Scientist: The target is a phosphoserine phosphatase from Candidatus Thioglobus sp., possibly just one domain, and the binder is a 77-residue minibinder.

Target: MRQKIEPILLEKAQKVVDLHKSQGDTLLVITATNSFITWPIVRRYGIENLIATEPEVKDGRFTGKVSGIPCYKHGKIDNLMPWLKEKQETLTDSTFYSDSNNDLPLLRLVNRPVAVNADPILTEVARQNGWEVLNWMS

Starting binder: QSPSSPRRSIAIISLEEALARGLLEELVERLQALLPGYSPEEIQRRLEEEYRRERAAGRITYSFAEYLEHKRQILAQ

Predicted complex (target, then binder):
């Protein structure tokens, strides 16, 4: 039987999460995908912090709109900064693992950007900037 | 757990492409079973094109992964 959901199959991602936990680091998933889909996956990794795009709900129904700022591209920064302030965290010693060129705005702000299973655009940008490149699929 | 003052390290993770790819593979497989005259590549291309069109028109604002999950749920009915 073949598993199709990549976050469940990422054993190497779990090892990285476990390493950060053993070092006492704060772990956060930030995603454009809504929390109803992503929370079960995030909790499976043992991660307690999630910033996600929140769908607007009215009278128990999705309106088709987003509540607040979509957690996409620069919107990830806009959602992250208030969260960091509330938690008294900073990006000074931050590490960001990302597989998408859509995350370039945030990748350029963190202390240690890491391209993982990256799309071709992100792979090329990482090569040009000397960013760490990992493969969690193999 | 409260922020740790002696520790200022944060590890942030976003695997948008991996999530979307997994959902897309599952959905393409299901659709191909229902539409045997279509190749997996053609099914994928049509899904991506529909999403881009709807997103550009402002009719949806959610992620490609969410779009795929919605399609998968419709097929599971």
């Amino acid at each position: 039987m073949r598993q199709k959901i990549e976050p469940i199959l990422l054993e190497k991602a779990q090892k990285v999460v476990d390493l950060h936990k053993s070092q006492g680091d704060t772990l956060l998933v930030i995603t454009a995908t809504n929390s109803f889909i992503t929370w079960p996956i995030v909790r499976r990794y043992g991660i307690e912090n999630l910033i996600a795009t929140e769908p607007e709900v009215k009278d128990g129904r999705f309106t088709g709109k987003v509540s607040g700022i979509p957690c996409y591209k620069h919107g990830k920064i806009d959602n992250l900064m208030p969260w960091l302030k509330e938690k008294q965290e900073t990006l000074t010693d931050s590490t960001f693992y990302s597989d998408s060129n859509n995350d370039l705005p945030l990748l350029r702000l963190v202390n240690r950007p890491v391209a993982v299973n990256a799309d071709p655009i992100l792979t090329e940008v990482a090569r040009q900037n000397g960013w760490e490149v990992l493969n969690w699929m193999s | 757990q409260s922020p740790s003052s002696p520790r200022r390290s944060i590890a942030i993770i976003s695997l948008e492409e991996a999530l979307a790819r997994g959902l897309l593979e599952e959905l393409v497989e299901r659709l191909q079973a229902l539409l045997p005259g279509y190749s997996p590549e053609e099914i994928q291309r049509r899904l991506e094109e529909e999403y881009r069109r709807e997103r550009a028109a402002g009719r949806i604002t959610y992620s490609f992964a969410e779009y795929l999950e919605h399609k998968r749920q419709i097929l599971a009915q």

Where do they meet?

Colleague: A binder strand lies between two target segments, T26 to I30 and T95 to D99, hydrogen-bonding to both backbones. Binder helices reach the surface around target T33 and I37. Every structure here, and every gain, loss or tie, is computed rather than measured.

Scientist: Take E to D at position 16. This helix residue hydrogen-bonds to target T31, A32 and D99 and forms a salt bridge with K76. Is the variant predicted to bind less or more avidly?

Colleague: More avidly, so it becomes the incumbent. Aspartate keeps those bonds, and binder L19 gains contact with target I37. The shorter side chain probably fits this polar site better, despite the like charge of target D103 nearby.

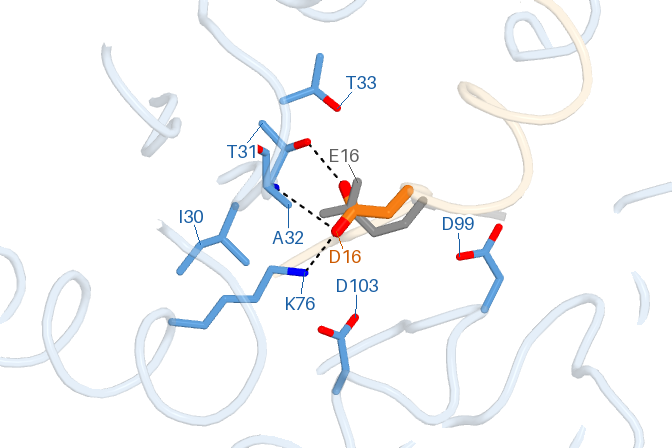
E to D at position 16 near target T31, A32 and K76, with the old side chain gray, the new one orange and target residues blue. Only one of the repeated predictions is pictured each time, with dashes for its possible hydrogen bonds; a bond that most other predictions lack is treated as absent in the text.

Scientist: Next is I to V at position 10, a strand residue against target T26, L28, W83 and S94. Is predicted binding increased, decreased or unchanged?

Colleague: Essentially unchanged, so I10 stays. Valine trades those contacts for target E89 but keeps the backbone bond to T95, which may matter more.

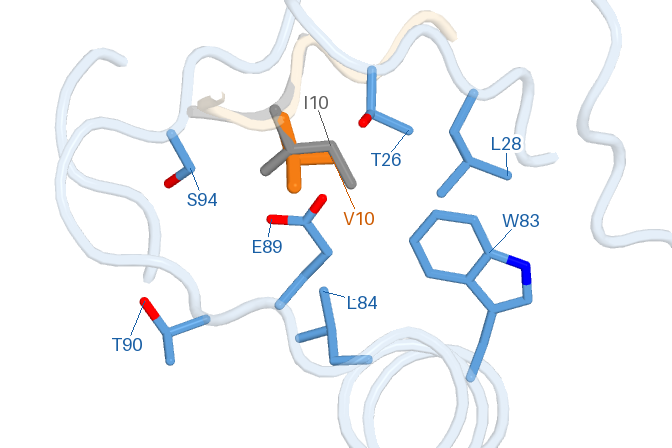
I to V at position 10, with target T26, W83 and E89.

Scientist: Does E to D at position 29, which forms a salt bridge from the first helix to target K4, make the modelled binder stick better?

Colleague: No, it stays roughly where it was, and we keep E29. Aspartate makes no lasting target contact, suggesting that the bridge contributes little.

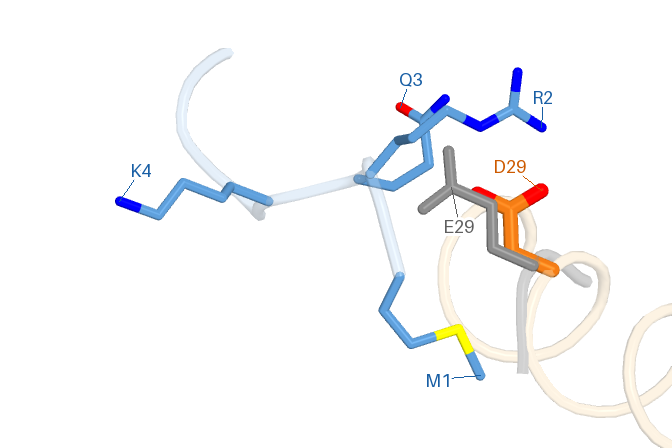
E to D at position 29, with target R2 and K4.

Scientist: Consider S to W at position 14. This strand serine hydrogen-bonds to target K76, D103 and the backbones of I30, Y97 and D99. Would the predictions prefer the variant?

Colleague: No, the incumbent is far better. The variant cannot be placed reliably on the target. Presumably tryptophan is too large for this polar niche.

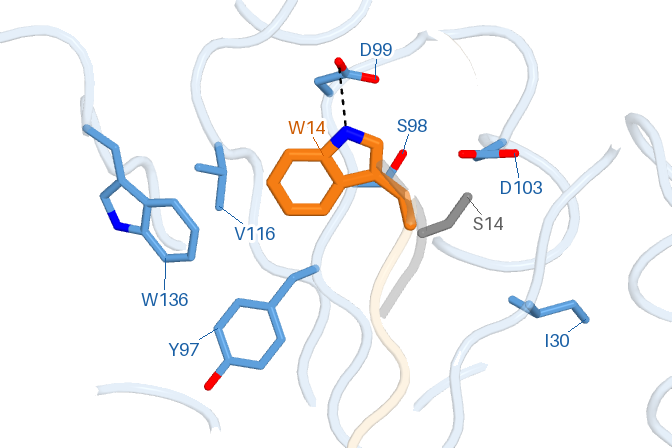
S to W at position 14, with target I30, D99 and D103.

Scientist: What about S to F at position 14, in that same network, with R to G at position 55, which only grazes target Y72? Less or more avid in the model?

Colleague: Far less avid, again without a dependable binding arrangement. Glycine might weaken the binder's second helix, so the causes are entangled, but the result echoes tryptophan's.

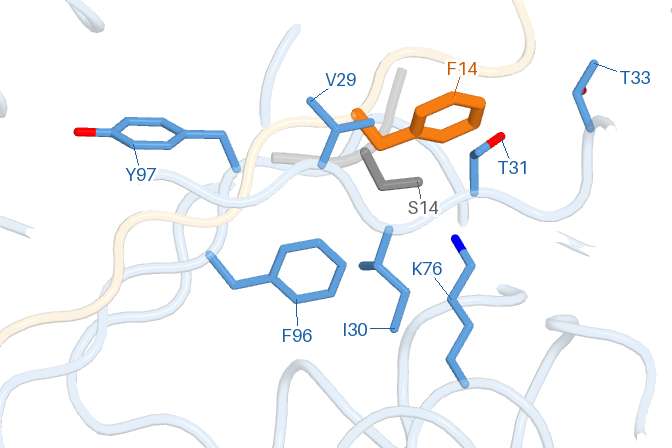
S to F at position 14, with target I30, K76 and F96.

Scientist: How would you classify the computed effect of E to N at position 29, the partner of target K4?

Colleague: About unchanged, and the incumbent stands. Asparagine has no persistent target contact either. Both shortening and neutralizing this side chain seem tolerated.

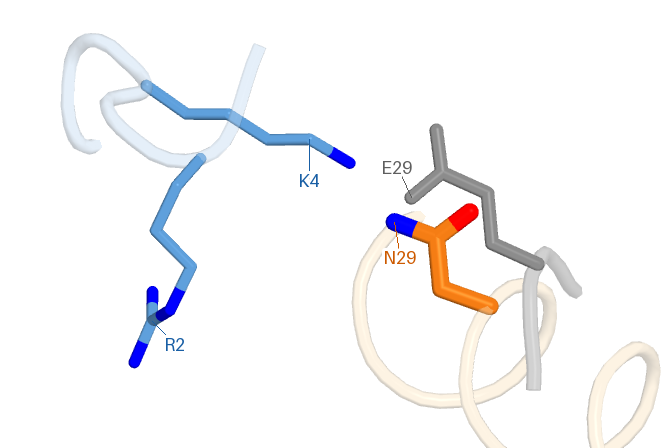
E to N at position 29, with target R2 and K4.

Scientist: Now L to Y at position 23 with A to E at position 65. These helix residues touch target I5 and T33, respectively. Is the pair expected to improve binding?

Colleague: No, it makes binding worse. Tyrosine meets target I37 instead, and glutamate only brushes A32 and T33. Binder L19 loses target I37, and binder S63 loses its hydrogen bond to T33. Added bulk may disturb this patch, though either mutation could be responsible.

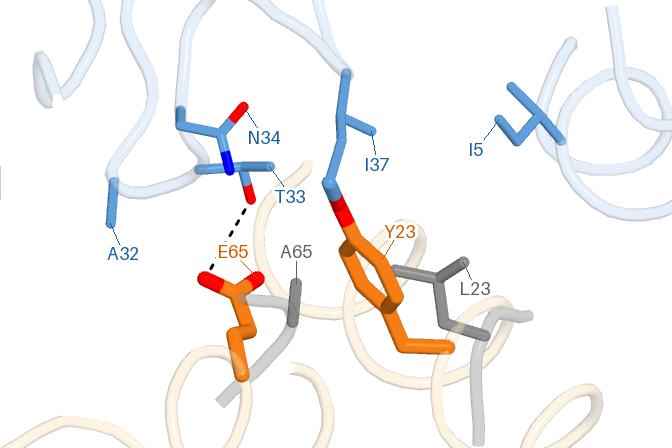
L to Y at position 23 and A to E at position 65, with target I5, T33 and I37.

Scientist: Would I to F at position 12 be preferred? The isoleucine sits mid-strand against target L28, I30 and F96.

Colleague: Yes, it is predicted to bind better and becomes the incumbent. Phenylalanine keeps the backbone pairing and, while giving up target I30, adds L80, L84, L91, S94 and V110. The ring apparently fills a hydrophobic pocket that isoleucine only partly occupies.

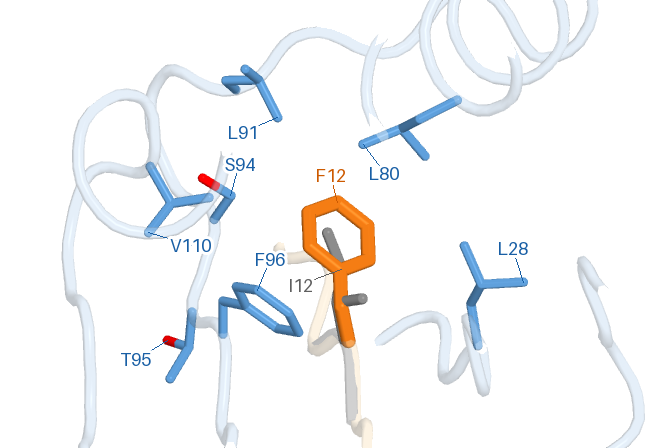
I to F at position 12, with target L28, L80, L91 and F96.

Scientist: Next door is A to S at position 11, which rests against target H20 and pairs with the backbones of T26 and L28. Is modelled binding less or more avid?

Colleague: Less avid, so A11 stays. Serine adds a hydrogen bond to target H20, but binder F12 loses target L84 and binder L23 loses I37. The new bond may not repay the cost of burying a hydroxyl.

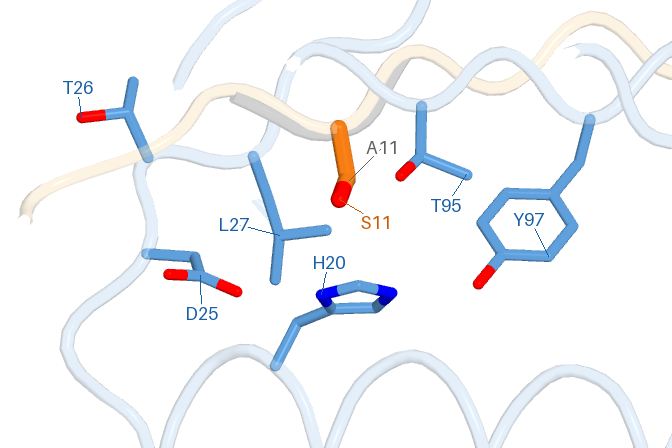
A to S at position 11, with target H20, T26 and Y97.

Scientist: Classify I to L at position 10 with S to P at position 63. In the incumbent, I10 touches target T26 and E89, and loop residue S63 touches target Y72.

Colleague: Predicted binding is decreased. Leucine meets target T26 and W83, and proline adds A32, but binder F12 loses L84 and S94. Leucine might shift the strand, or proline might strain the loop; the pair cannot tell us which.

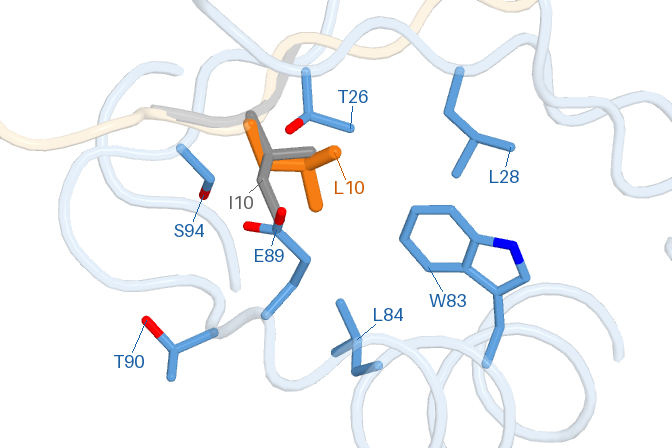
I to L at position 10, with target T26, W83 and E89.

Scientist: Does E to K at position 26, a helix residue in faint contact with target K4, help the binder stick?

Colleague: No, computed binding worsens. Lysine finds no stable partner, and binder E25 and E29 both lose target K4. Since E29's bridge seems dispensable, a likelier cause is repulsion from target R2 and K4.

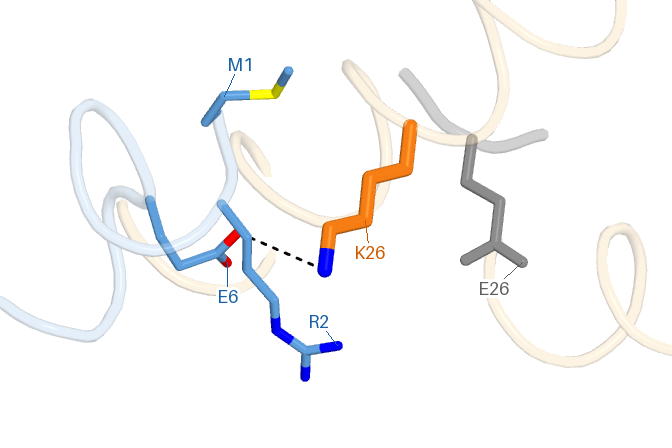
E to K at position 26, with target M1, R2 and E6.

Scientist: Suppose A to S at position 11, beside target H20, comes with S to P at position 63, beside target Y72. Would that be preferred?

Colleague: No, the predictions favor the incumbent. Serine again bonds to target H20 and proline reaches A32, while binder F12 loses L84 and S94. The serine is unfavorable alone, and proline does not rescue it.

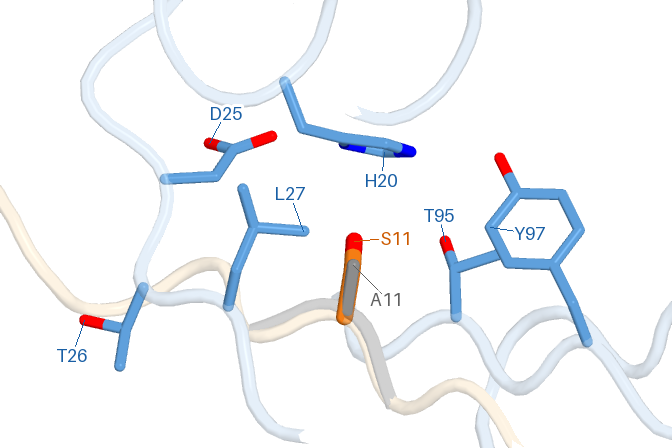
A to S at position 11, with target H20, T26 and Y97.

Scientist: Take E to H at position 17 with L to T at position 19. E17 hydrogen-bonds to target D99 and S100, while L19 lies against target I8, T33 and I37. Less or more avid?

Colleague: Far less avid in the prediction, so both are dropped. Histidine loses the bond to target S100, threonine retains only T33, and binder L15 loses W136. Both polar and hydrophobic contacts go, and either loss could explain it.

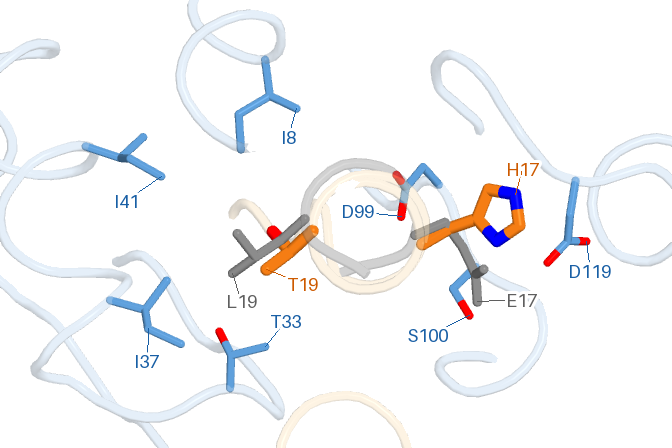
E to H at position 17 and L to T at position 19, with target I8, I37, D99 and S100.

Scientist: In the last helix, how do you classify A to S at position 65 with A to E at position 76? A65 just reaches target T33, and A76 has no regular target contact.

Colleague: Predicted binding is increased, and this becomes the incumbent. Serine hydrogen-bonds to target T33, while glutamate still has no steady partner. That bond is a plausible reason, but neither mutation appears alone, so the credit is uncertain.

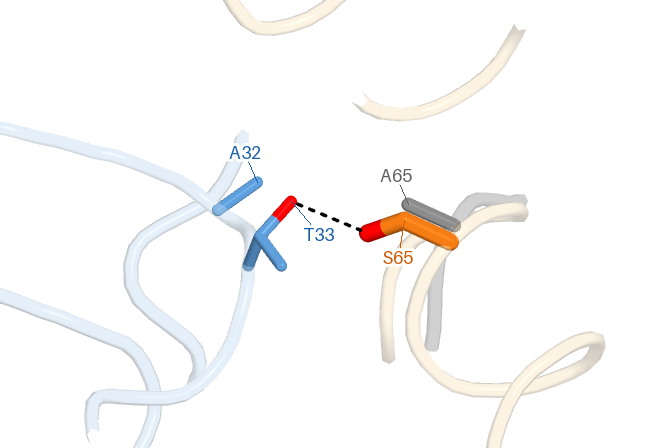
A to S at position 65, with target A32 and T33.

Scientist: Does D to S at position 16 improve things? The aspartate bonds to target T31, A32 and D99 and pairs with the charge of K76.

Colleague: No, expected binding is far worse, with no trustworthy placement on the target. Glutamate and aspartate both bridge to target K76 and serine cannot, so the carboxylate is probably important.

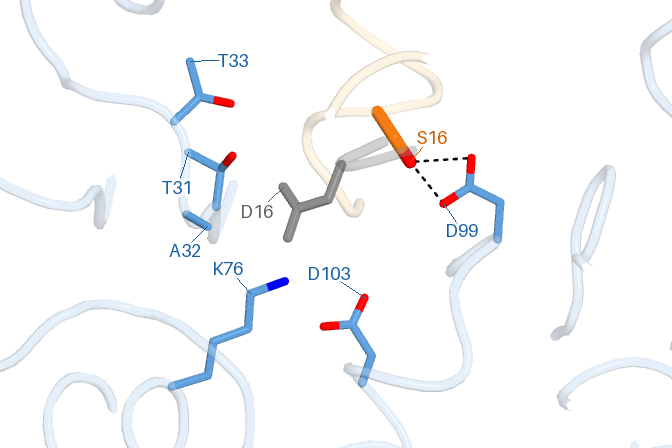
D to S at position 16, with target T31, A32 and K76.

Scientist: Would L to Y at position 15 be preferred? This leucine, between strand and helix, touches target I8, D99 and W136.

Colleague: No, the incumbent is predicted to bind far better. Tyrosine keeps target I8 but swaps the others for I41 and Y45. Binder S14 loses its bonds to the target I30 and D99 backbones, suggesting that the ring pushes the strand's end out of place.

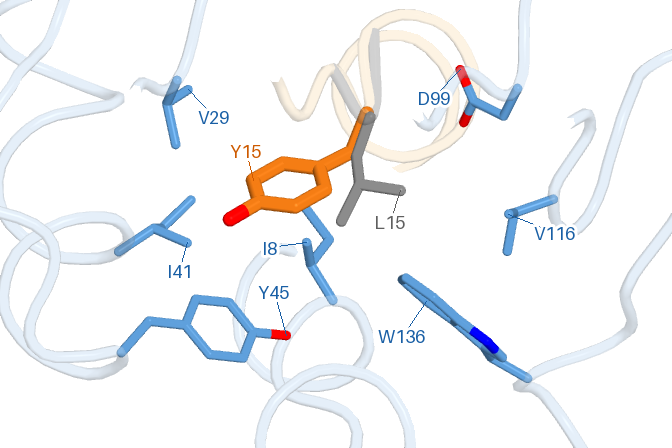
L to Y at position 15, with target I8, I41, Y45 and W136.

Scientist: Which design is best overall?

Colleague: The one carrying F12, D16, S65 and E76. It is predicted to bind far better than the start, with a confidently modelled interface.

Final binder: QSPSSPRRSIAFISLDEALARGLLEELVERLQALLPGYSPEEIQRRLEEEYRRERAAGRITYSFSEYLEHKRQILEQ

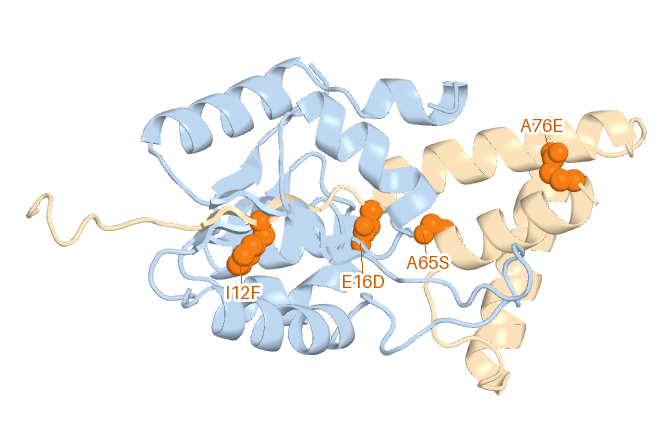
The final complex, with the target pale blue, the binder pale orange and side chains that differ from the start as orange spheres.

Scientist: So what does this target want from a binder?

Colleague: The predictions favor a strand paired on both sides, with alanine at binder position 11, phenylalanine in the hydrophobic pocket at 12 and a small serine at 14. Just beyond it, they favor leucine at 15 and a carboxylate at 16, preferably aspartate, facing target K76. Binder E17 with L19, and S65 with E76, are favored on the evidence of paired mutations only. Position 10 tolerates valine, and 29 tolerates aspartate or asparagine. They argue against aromatic rings at 14 or 15, serine at 11 or 16, and lysine at 26 near the target's positively charged N-terminus.